Q: A tryptophan sits on a helix at this site, with several acidic residues and a proline-rich loop also on the surface. The target is an MmcQ/YjbR family DNA-binding protein from Actinomycetota: MDDQSTSMRTVAQVGAYALTLPGGYLTYPFDSTTAAYKVAGKIFVLASDAGTTVSLKCDPYWGRTLRHEHPSITPGYHLNKQHWITVDLTLGFAAGGPSALSDDLVADLVDQSHTLVVAGLSRRARAALGARPDPGTAPHPTG

The starting binder is a nanobody: QVQLVESGGGLVQPGRSLRLSCAASGYTISNELMAWYRQAPGKQRELVASIFKRGSTLYADSVKGRFTISRDNGKNTVYLQMNSLKPEDTAVYYCNVEFTDYWGQGTQVTVSS

Predicted structure:
């Protein structure tokens, strides 16, 4: 499952990785070339098969931080741009220094997108995927 | 029974360093997105740093270059090295499994001249 040398440099590679995540499946809901990788009916990776970008769900704060650090990461085209980023894989892997993408970062961002989408599902849907235990009984720290 | 226990907080002068630890029990954190948050009196809790499963890290602008998040999966523990501390870093610091209700009890950091 957790491949040590997973390459994440192309849309096809990102898509292949997305299919390894729990409940992940591929659809083409808009046309024959726009791949939507879904879990329980919700998109967690969106990409054009011929393109160089992938769009991912992202925490709004991390989305702003990522865009500040990486010119290859821009606000997502989808609803609620605060919760989506678009990653240009070609531009990002060609960058130098700390602005460069890495396979690990891209894989981590796909994982985050999947986790965020799953966290937004009903309790029944999460249980069907074998998701992490429901935290609803744990006390919250209060400020 | 999931438990996250923060330690390493204290009272320090500006410019000094502290290292926070967050030890997890009842839950394996090796595949989790882990985070440090902080909350000052009268303010909302804010994200300080995150570390992804594969070691990618992100930092709030206010701490970038001064703080370093790390993890030791063998000890089921996440760390926050806090260098060049400023009075505005004064807060209770919480460890969290991102996007879950698994939170620690917090450790106080006070930076005062």

How do they meet?

A: The structures are computed, and every statement about binding is a prediction from a modeled interface, not a measurement. Numbering is sequential along each chain and follows no antibody scheme.

The tryptophan is target Trp62, touched by binder Leu47, Ser50 and Leu58. The binder's CDR2 loop also lies against the target helix carrying Asp108 and Gln112, while CDR1 and CDR3 reach the target loop from Arg132 to Pro135. Each variant is built on the working design, the best so far, and compared with it.

Q: Binder Phe52 rests against target Asp108, Leu109 and Gln112. What does p.Phe52Asp do?

A: Predicted binding is greatly reduced, and no reliable pose emerges. The replacement removes a ring and probably puts negative charge beside target Asp108, which would repel it.

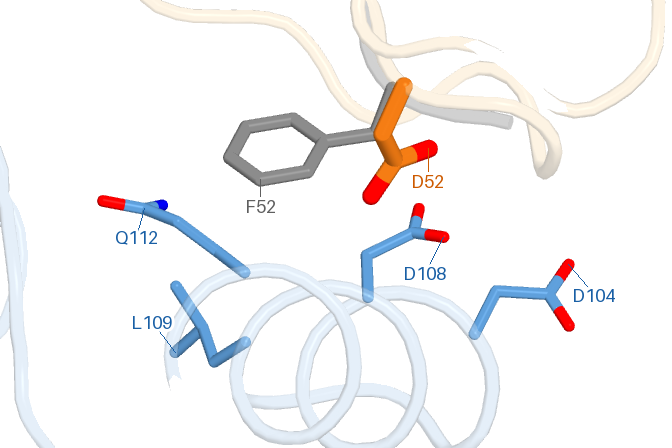
The p.Phe52Asp variant is laid onto the earlier pose, with the old side chain gray, the new one orange, and target Asp104, Asp108, Leu109 and Gln112 blue. Throughout, dashed lines are the polar contacts of just the one model drawn; a bond that most other predictions lack is treated as absent in the text.

Q: What about p.Thr100Ser, where the threonine only grazes target Arg132 and Pro135?

A: It is expected to enhance affinity and enters the working design. Binder Ser100 and Val97 now lie against target Arg132, and binder Glu98 gains a backbone hydrogen bond to it, although the hydrogen bond to target Trp62 is lost. Dropping a methyl group may let CDR3 settle closer.

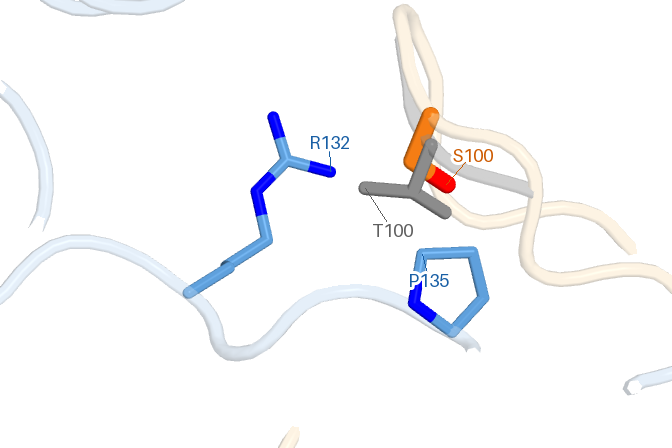
The p.Thr100Ser replacement is shown with target Arg132 and Pro135.

Q: How do p.Arg54Phe and p.Phe99Tyr fare together? The arginine hydrogen-bonds to target Tyr17 and forms salt bridges with Asp108 and Asp111. Binder Phe99 touches target Asp59, Gln112 and Leu116.

A: Predicted binding is improved, and both are kept. Binder Phe54 gives up the salt bridges but covers target Tyr17, Asp104, Ala107 and Asp108, retaining a backbone hydrogen bond to Asp108. Binder Tyr99 meets target Thr115 and Leu116. A ring may suit the patch around Tyr17 and Ala107 despite the nearby acids, but either replacement could supply the gain.

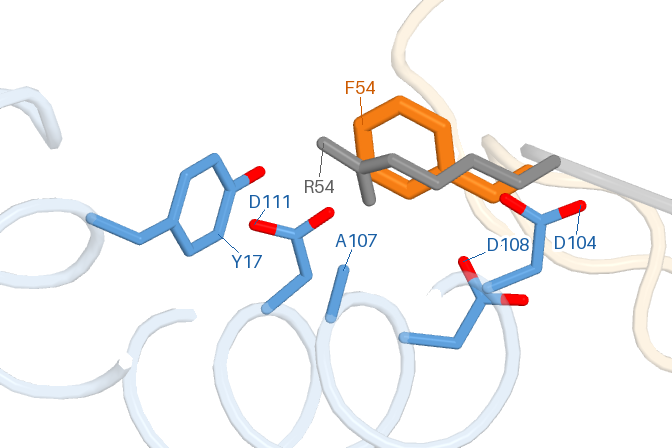
Target Tyr17, Asp104, Ala107, Asp108 and Asp111 surround p.Arg54Phe.

Q: Suppose p.Phe54Asp replaces that ring, along with p.Tyr102Lys. The tyrosine lies along target Arg132 through Pro135 and hydrogen-bonds to the Pro133 backbone.

A: That pair is expected to reduce affinity sharply. The binder cannot be placed with confidence. Aspartate among the target's acids and lysine near its Arg132 could each be repelled, and both sites lose aromatic packing.

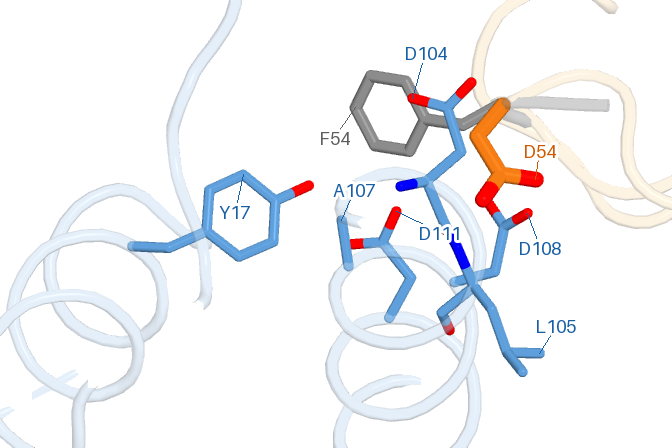
The p.Phe54Asp replacement is laid onto the earlier pose near target Tyr17, Asp104, Asp108 and Asp111.

Q: And p.Phe52Trp with p.Phe54Tyr? Binder Phe52 now touches target Trp62, Asp108 and Gln112, while binder Phe54 covers the target's Tyr17 patch.

A: Predicted binding is essentially unchanged, so the phenylalanines stay. In a shifted pose, the tryptophan adds target Leu109, and the tyrosine reaches target Met1 and hydrogen-bonds to Tyr17. These aromatics seem tolerated together, with no net benefit from the added contacts.

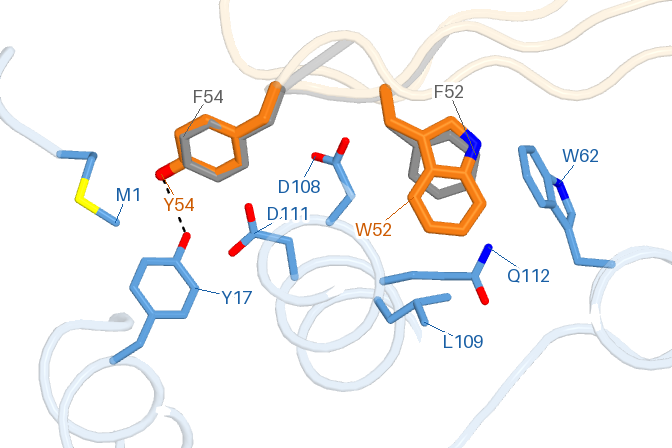
The p.Phe52Trp and p.Phe54Tyr replacements appear with target Met1, Tyr17, Trp62, Asp108, Leu109 and Gln112.

Q: Binder Tyr59 brushes target Tyr61, and binder Val97 leans on target Arg132. What follows from p.Tyr59Lys with p.Val97Thr?

A: Predicted binding is reduced. Neither new residue holds a steady contact. The pose moves, binder Tyr27 leaves target Arg132 and Pro133, and binder Glu32 loses its salt bridge to Arg132. The cost may therefore be indirect, through displacement of CDR1.

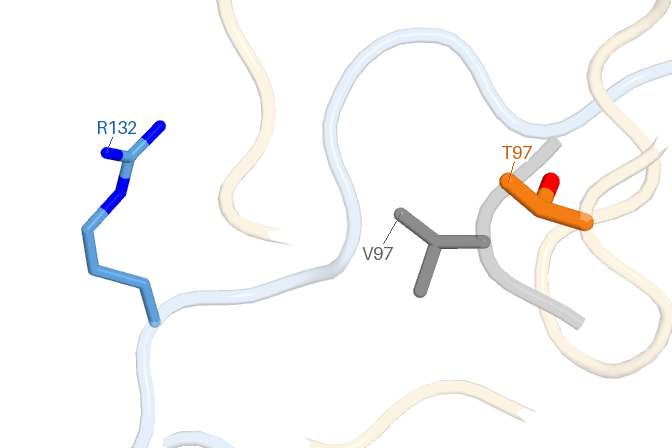
The p.Val97Thr replacement is shown beside target Arg132.

Q: Does p.Leu58Tyr matter? The leucine sits against target Tyr61, Trp62 and Thr65.

A: It leaves predicted binding about the same, and leucine stays. Tyrosine touches the same residues, suggesting room for a ring but little to gain from one.

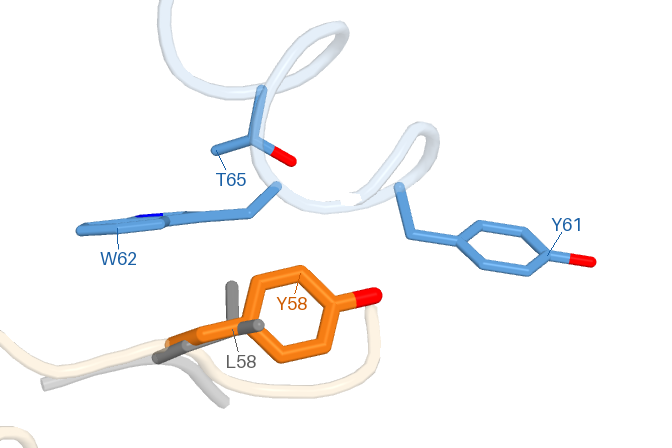
Target Tyr61, Trp62 and Thr65 are drawn around p.Leu58Tyr.

Q: Binder Glu98 has that backbone hydrogen bond to target Arg132. What happens when p.Glu98Arg reverses its charge?

A: This is expected to enhance affinity greatly, and it joins the working design. The pose shifts and binder Arg98 lies against target Thr115. Binder Val2 reaches target Pro135, while binder Thr28 and Lys53 gain backbone hydrogen bonds to target Arg132 and Asp108, respectively. The arginine shows no salt bridge, so the benefit may come from its long side chain, the new seating, or less negative charge facing an acidic site.

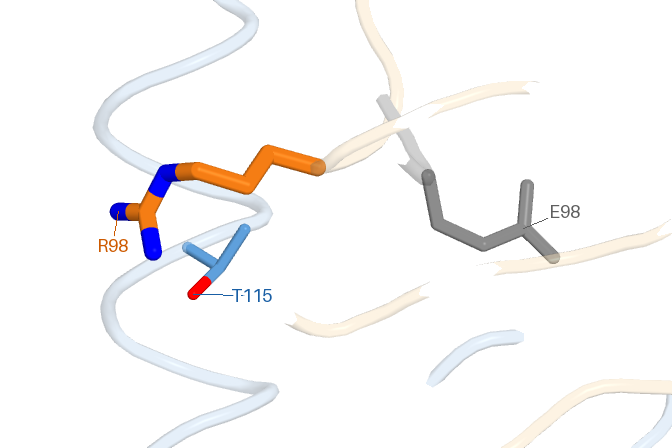
The p.Glu98Arg replacement is shown with target Thr115.

Q: What of p.Phe54Trp, on the target's Tyr17 patch, plus p.Ser100Tyr, where the serine now touches target Pro135?

A: Predicted binding is much reduced. The tryptophan hydrogen-bonds to target Tyr17 and Asp111, the tyrosine meets target Arg132, and binder Arg98 forms a salt bridge with target Asp59. However, the recently gained contacts of binder Val2 and Thr28 disappear. Added bulk at either position may push the binder out of its seating.

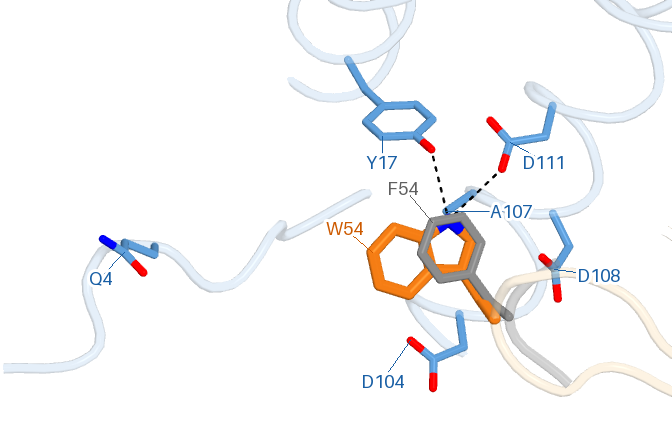
The p.Phe54Trp replacement appears among target Gln4, Tyr17, Asp104, Ala107, Asp108 and Asp111.

Q: Binder Leu33 touches target Gln112. How does p.Leu33Ile compare?

A: Expected affinity hardly changes, so it is not adopted. Isoleucine keeps target Gln112 and adds Thr115, which binder Arg98 releases as the pose shifts. Gains and losses across the interface appear to cancel.

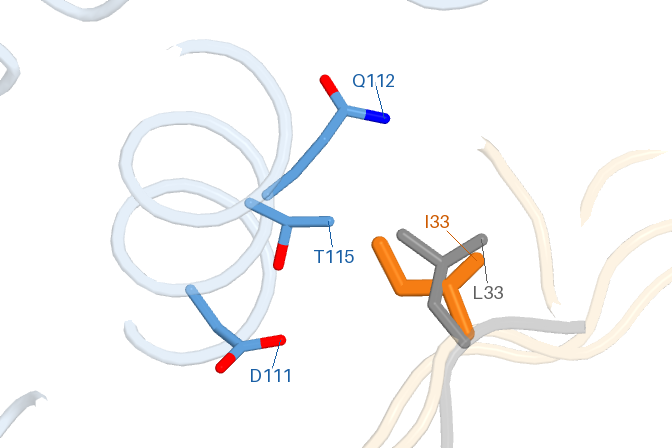
Target Asp111, Gln112 and Thr115 accompany p.Leu33Ile.

Q: And p.Ser56Thr with p.Thr57Ile? Binder Ser56 touches target Trp62 and hydrogen-bonds to Asp108, while binder Thr57 has no lasting target contact.

A: Predicted binding is improved, and both carry forward. Binder Thr56 keeps the side-chain and backbone hydrogen bonds to target Asp108 and now meets Leu105, plausibly through its extra methyl group. Binder Ile57 stays off the target but might help shape the strand, so the credit cannot be assigned.

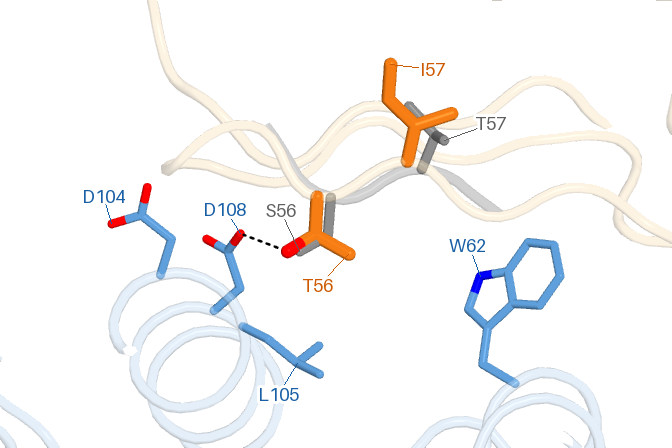
The p.Ser56Thr and p.Thr57Ile replacements are shown with target Trp62, Asp104, Leu105 and Asp108.

Q: Binder Tyr99 now contacts target Asp59, Gln112 and Leu116, with a hydrogen bond to Gln112. What does p.Tyr99Ile do?

A: It is expected to reduce affinity substantially. Isoleucine touches target Thr115 and Leu116 but misses Asp59 and Gln112. As the pose shifts, binder Leu33 and Phe52 also leave target Gln112. The ring's reach probably helps hold this region together.

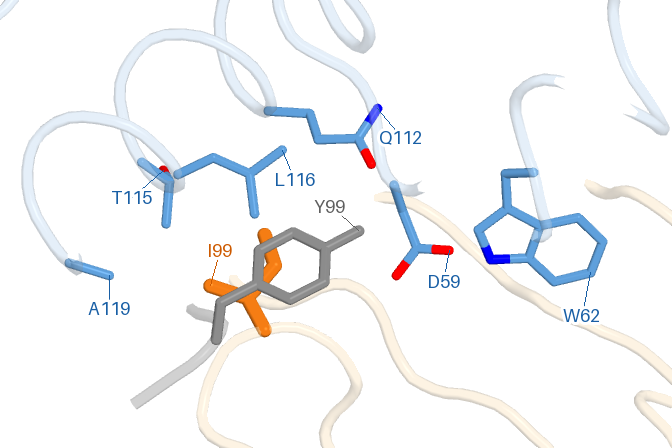
The p.Tyr99Ile replacement is drawn with target Asp59, Trp62, Gln112, Thr115 and Leu116.

Q: What about p.Thr56Arg, given the threonine's contacts with target Leu105 and Asp108?

A: Predicted binding is strongly reduced. Arginine gains a salt bridge to target Glu69 but loses the side-chain hydrogen bond to Asp108, and binder Glu32 loses its salt bridge to target Arg132. A short side chain with a hydroxyl seems to fit here better than a long, charged one.

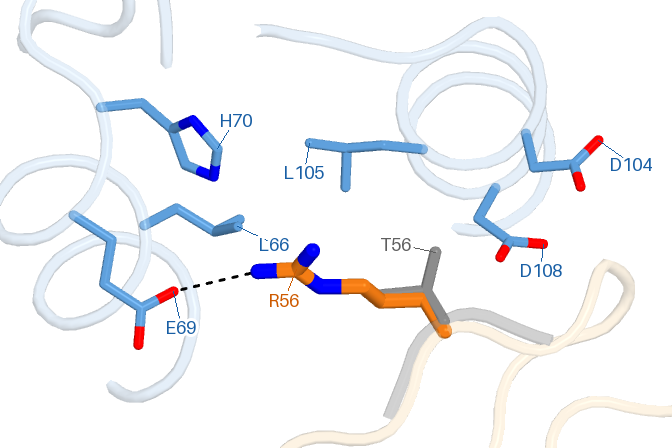
Target Leu66, Glu69, Leu105 and Asp108 are shown around p.Thr56Arg.

Q: Binder Phe52 lies on target Asp108 and Gln112, and binder Phe54 still covers the target's Tyr17 patch. How do p.Phe52Ser and p.Phe54His fare?

A: Together they are expected to reduce affinity severely. There is no trustworthy pose to inspect, but smaller, more polar side chains presumably cannot replace the phenylalanines' packing on the helix.

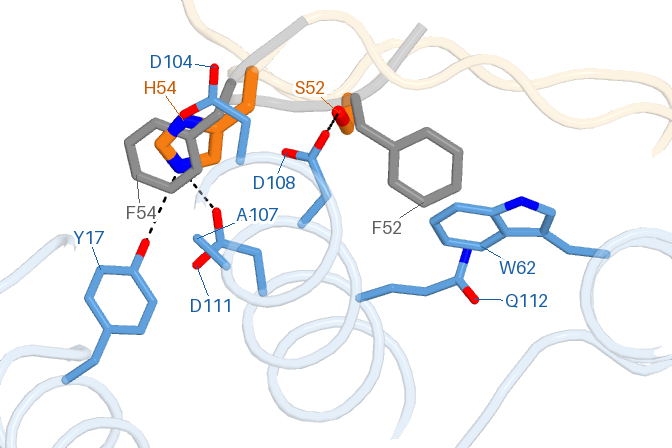
The p.Phe52Ser and p.Phe54His replacements appear with target Tyr17, Trp62, Ala107, Asp108 and Gln112.

Q: And p.Gly55Gln with p.Leu58Ile? The glycine skims target Asp108, and the leucine now touches target Trp62 and Leu66.

A: Predicted binding is reduced. Glutamine adds little contact, while isoleucine trades target Leu66 for Thr65. Binder Leu47 and Ser50 both lose hold of target Trp62. Either the altered branching or the loss of glycine's backbone freedom could disturb that cluster.

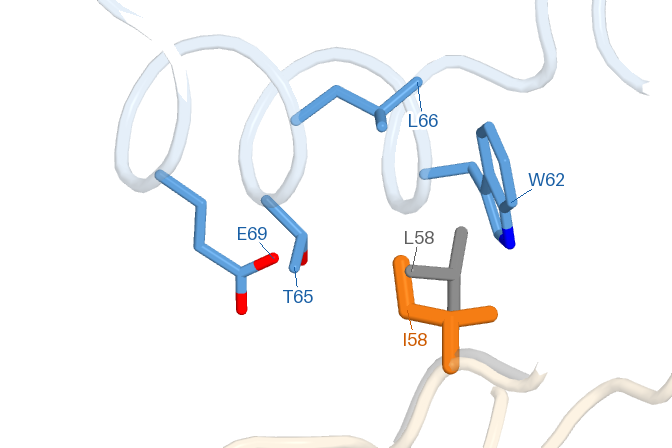
The p.Leu58Ile replacement is shown with target Trp62, Thr65, Leu66 and Glu69.

Q: In the working design, binder Ser50 touches target Trp62 and again hydrogen-bonds to it. What comes of p.Ser50Phe?

A: A large reduction in affinity is predicted. Phenylalanine contacts target Asp59 instead of Trp62. Its side chain cannot make the hydrogen bond and is probably too big for the serine's space.

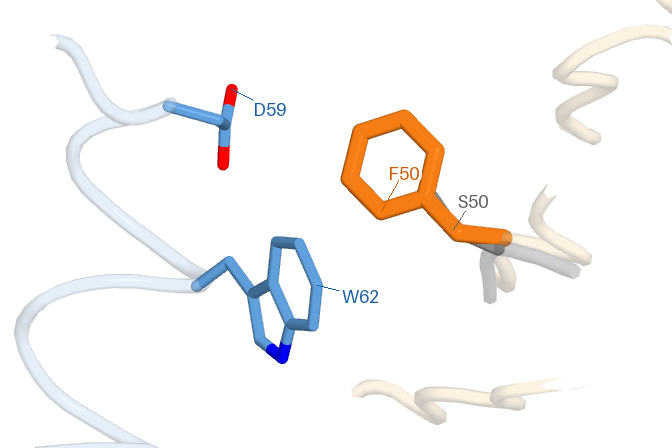
Target Asp59 and Trp62 are drawn beside p.Ser50Phe.

Q: Binder Tyr59 now has only a glancing contact with target Trp62. What about p.Tyr59Gln?

A: Predicted binding is greatly reduced. Glutamine scarcely reaches target Tyr61, so direct contacts do not explain this. The pose shifts, and binder Ser50 loses its hydrogen bond to target Trp62. The tyrosine may support the binder's own structure, which would also fit the earlier variant with lysine here.

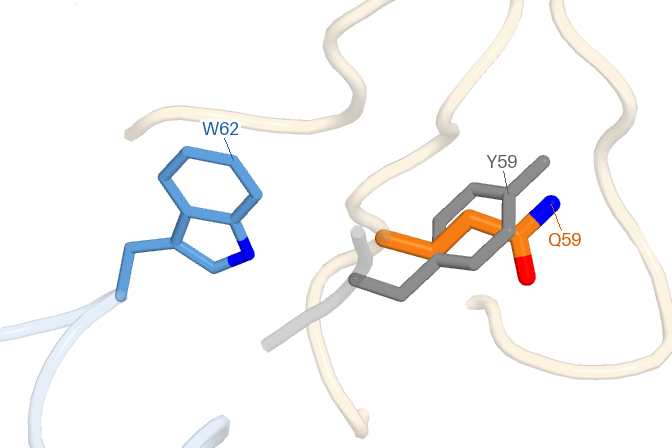
The p.Tyr59Gln replacement is shown with target Trp62.

Q: What if p.Phe54Arg and p.Thr56Ser restore the starting residues, where the ring meets target Tyr17 and Ala107 and the threonine meets target Leu105 and Asp108?

A: That is expected to reduce affinity by a wide margin. Arginine hydrogen-bonds to target Tyr17 and forms a salt bridge with Asp111. Serine keeps its bonds to target Asp108 but misses Leu105, and binder Leu47 and Ser50 leave target Trp62. Packing seems to outweigh charge pairing here, though the replacements are not separated.

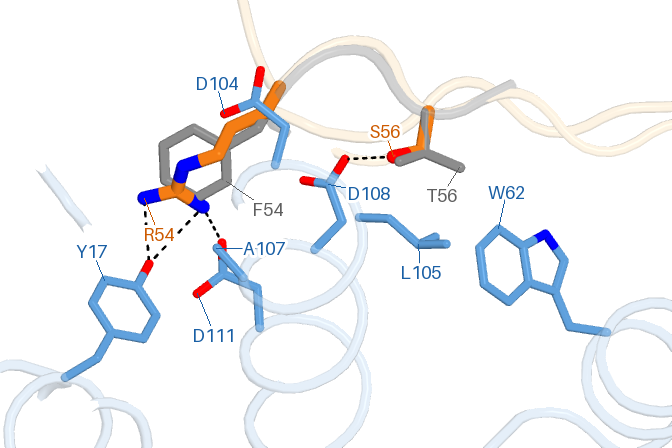
The p.Phe54Arg and p.Thr56Ser replacements appear with target Tyr17, Trp62, Leu105, Asp108 and Asp111.

Q: Which design is best overall?

A: It carries p.Arg54Phe, p.Ser56Thr, p.Thr57Ile, p.Glu98Arg, p.Phe99Tyr and p.Thr100Ser. Predicted binding is greatly improved over the start, and the interface is modeled with confidence. Its sequence is: QVQLVESGGGLVQPGRSLRLSCAASGYTISNELMAWYRQAPGKQRELVASIFKFGTILYADSVKGRFTISRDNGKNTVYLQMNSLKPEDTAVYYCNVRYSDYWGQGTQVTVSS

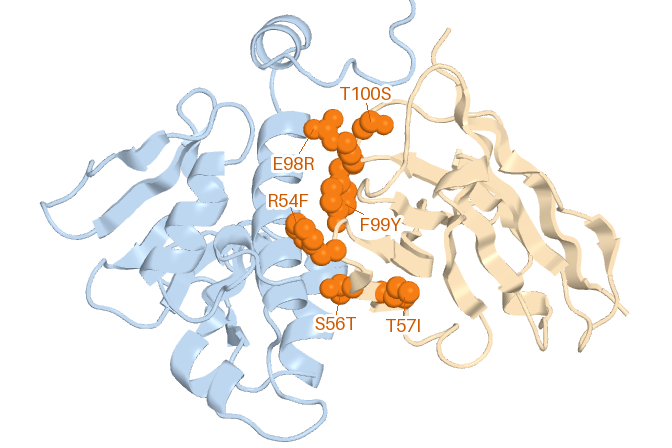
The whole final complex shows the target in pale blue, the binder in pale orange, and side chains that differ from the start as orange spheres.

Q: What does this target want from a binder?

A: The predictions favor aromatic rings at binder positions 52 and 54, against the helix carrying target Asp108. Phenylalanine suffices, although position 54 only ever changes alongside another. They favor threonine at binder position 56, bonding to target Asp108 and touching Leu105, and a small serine at 50 with leucine or tyrosine at 58 around target Trp62.

In CDR3, they favor Arg98 near target Thr115, Tyr99 reaching target Gln112 and Leu116, and a small Ser100 beside the proline-rich loop. They also favor keeping binder Tyr59, despite its slight contact.

They disfavor acidic or small polar replacements for the CDR2 rings, bulk at binder position 50, arginine at 56, isoleucine at 99, and enlarging 54 and 100 together. On this acidic surface, a new salt bridge is repeatedly predicted to fall short when existing packing or hydrogen bonds are lost.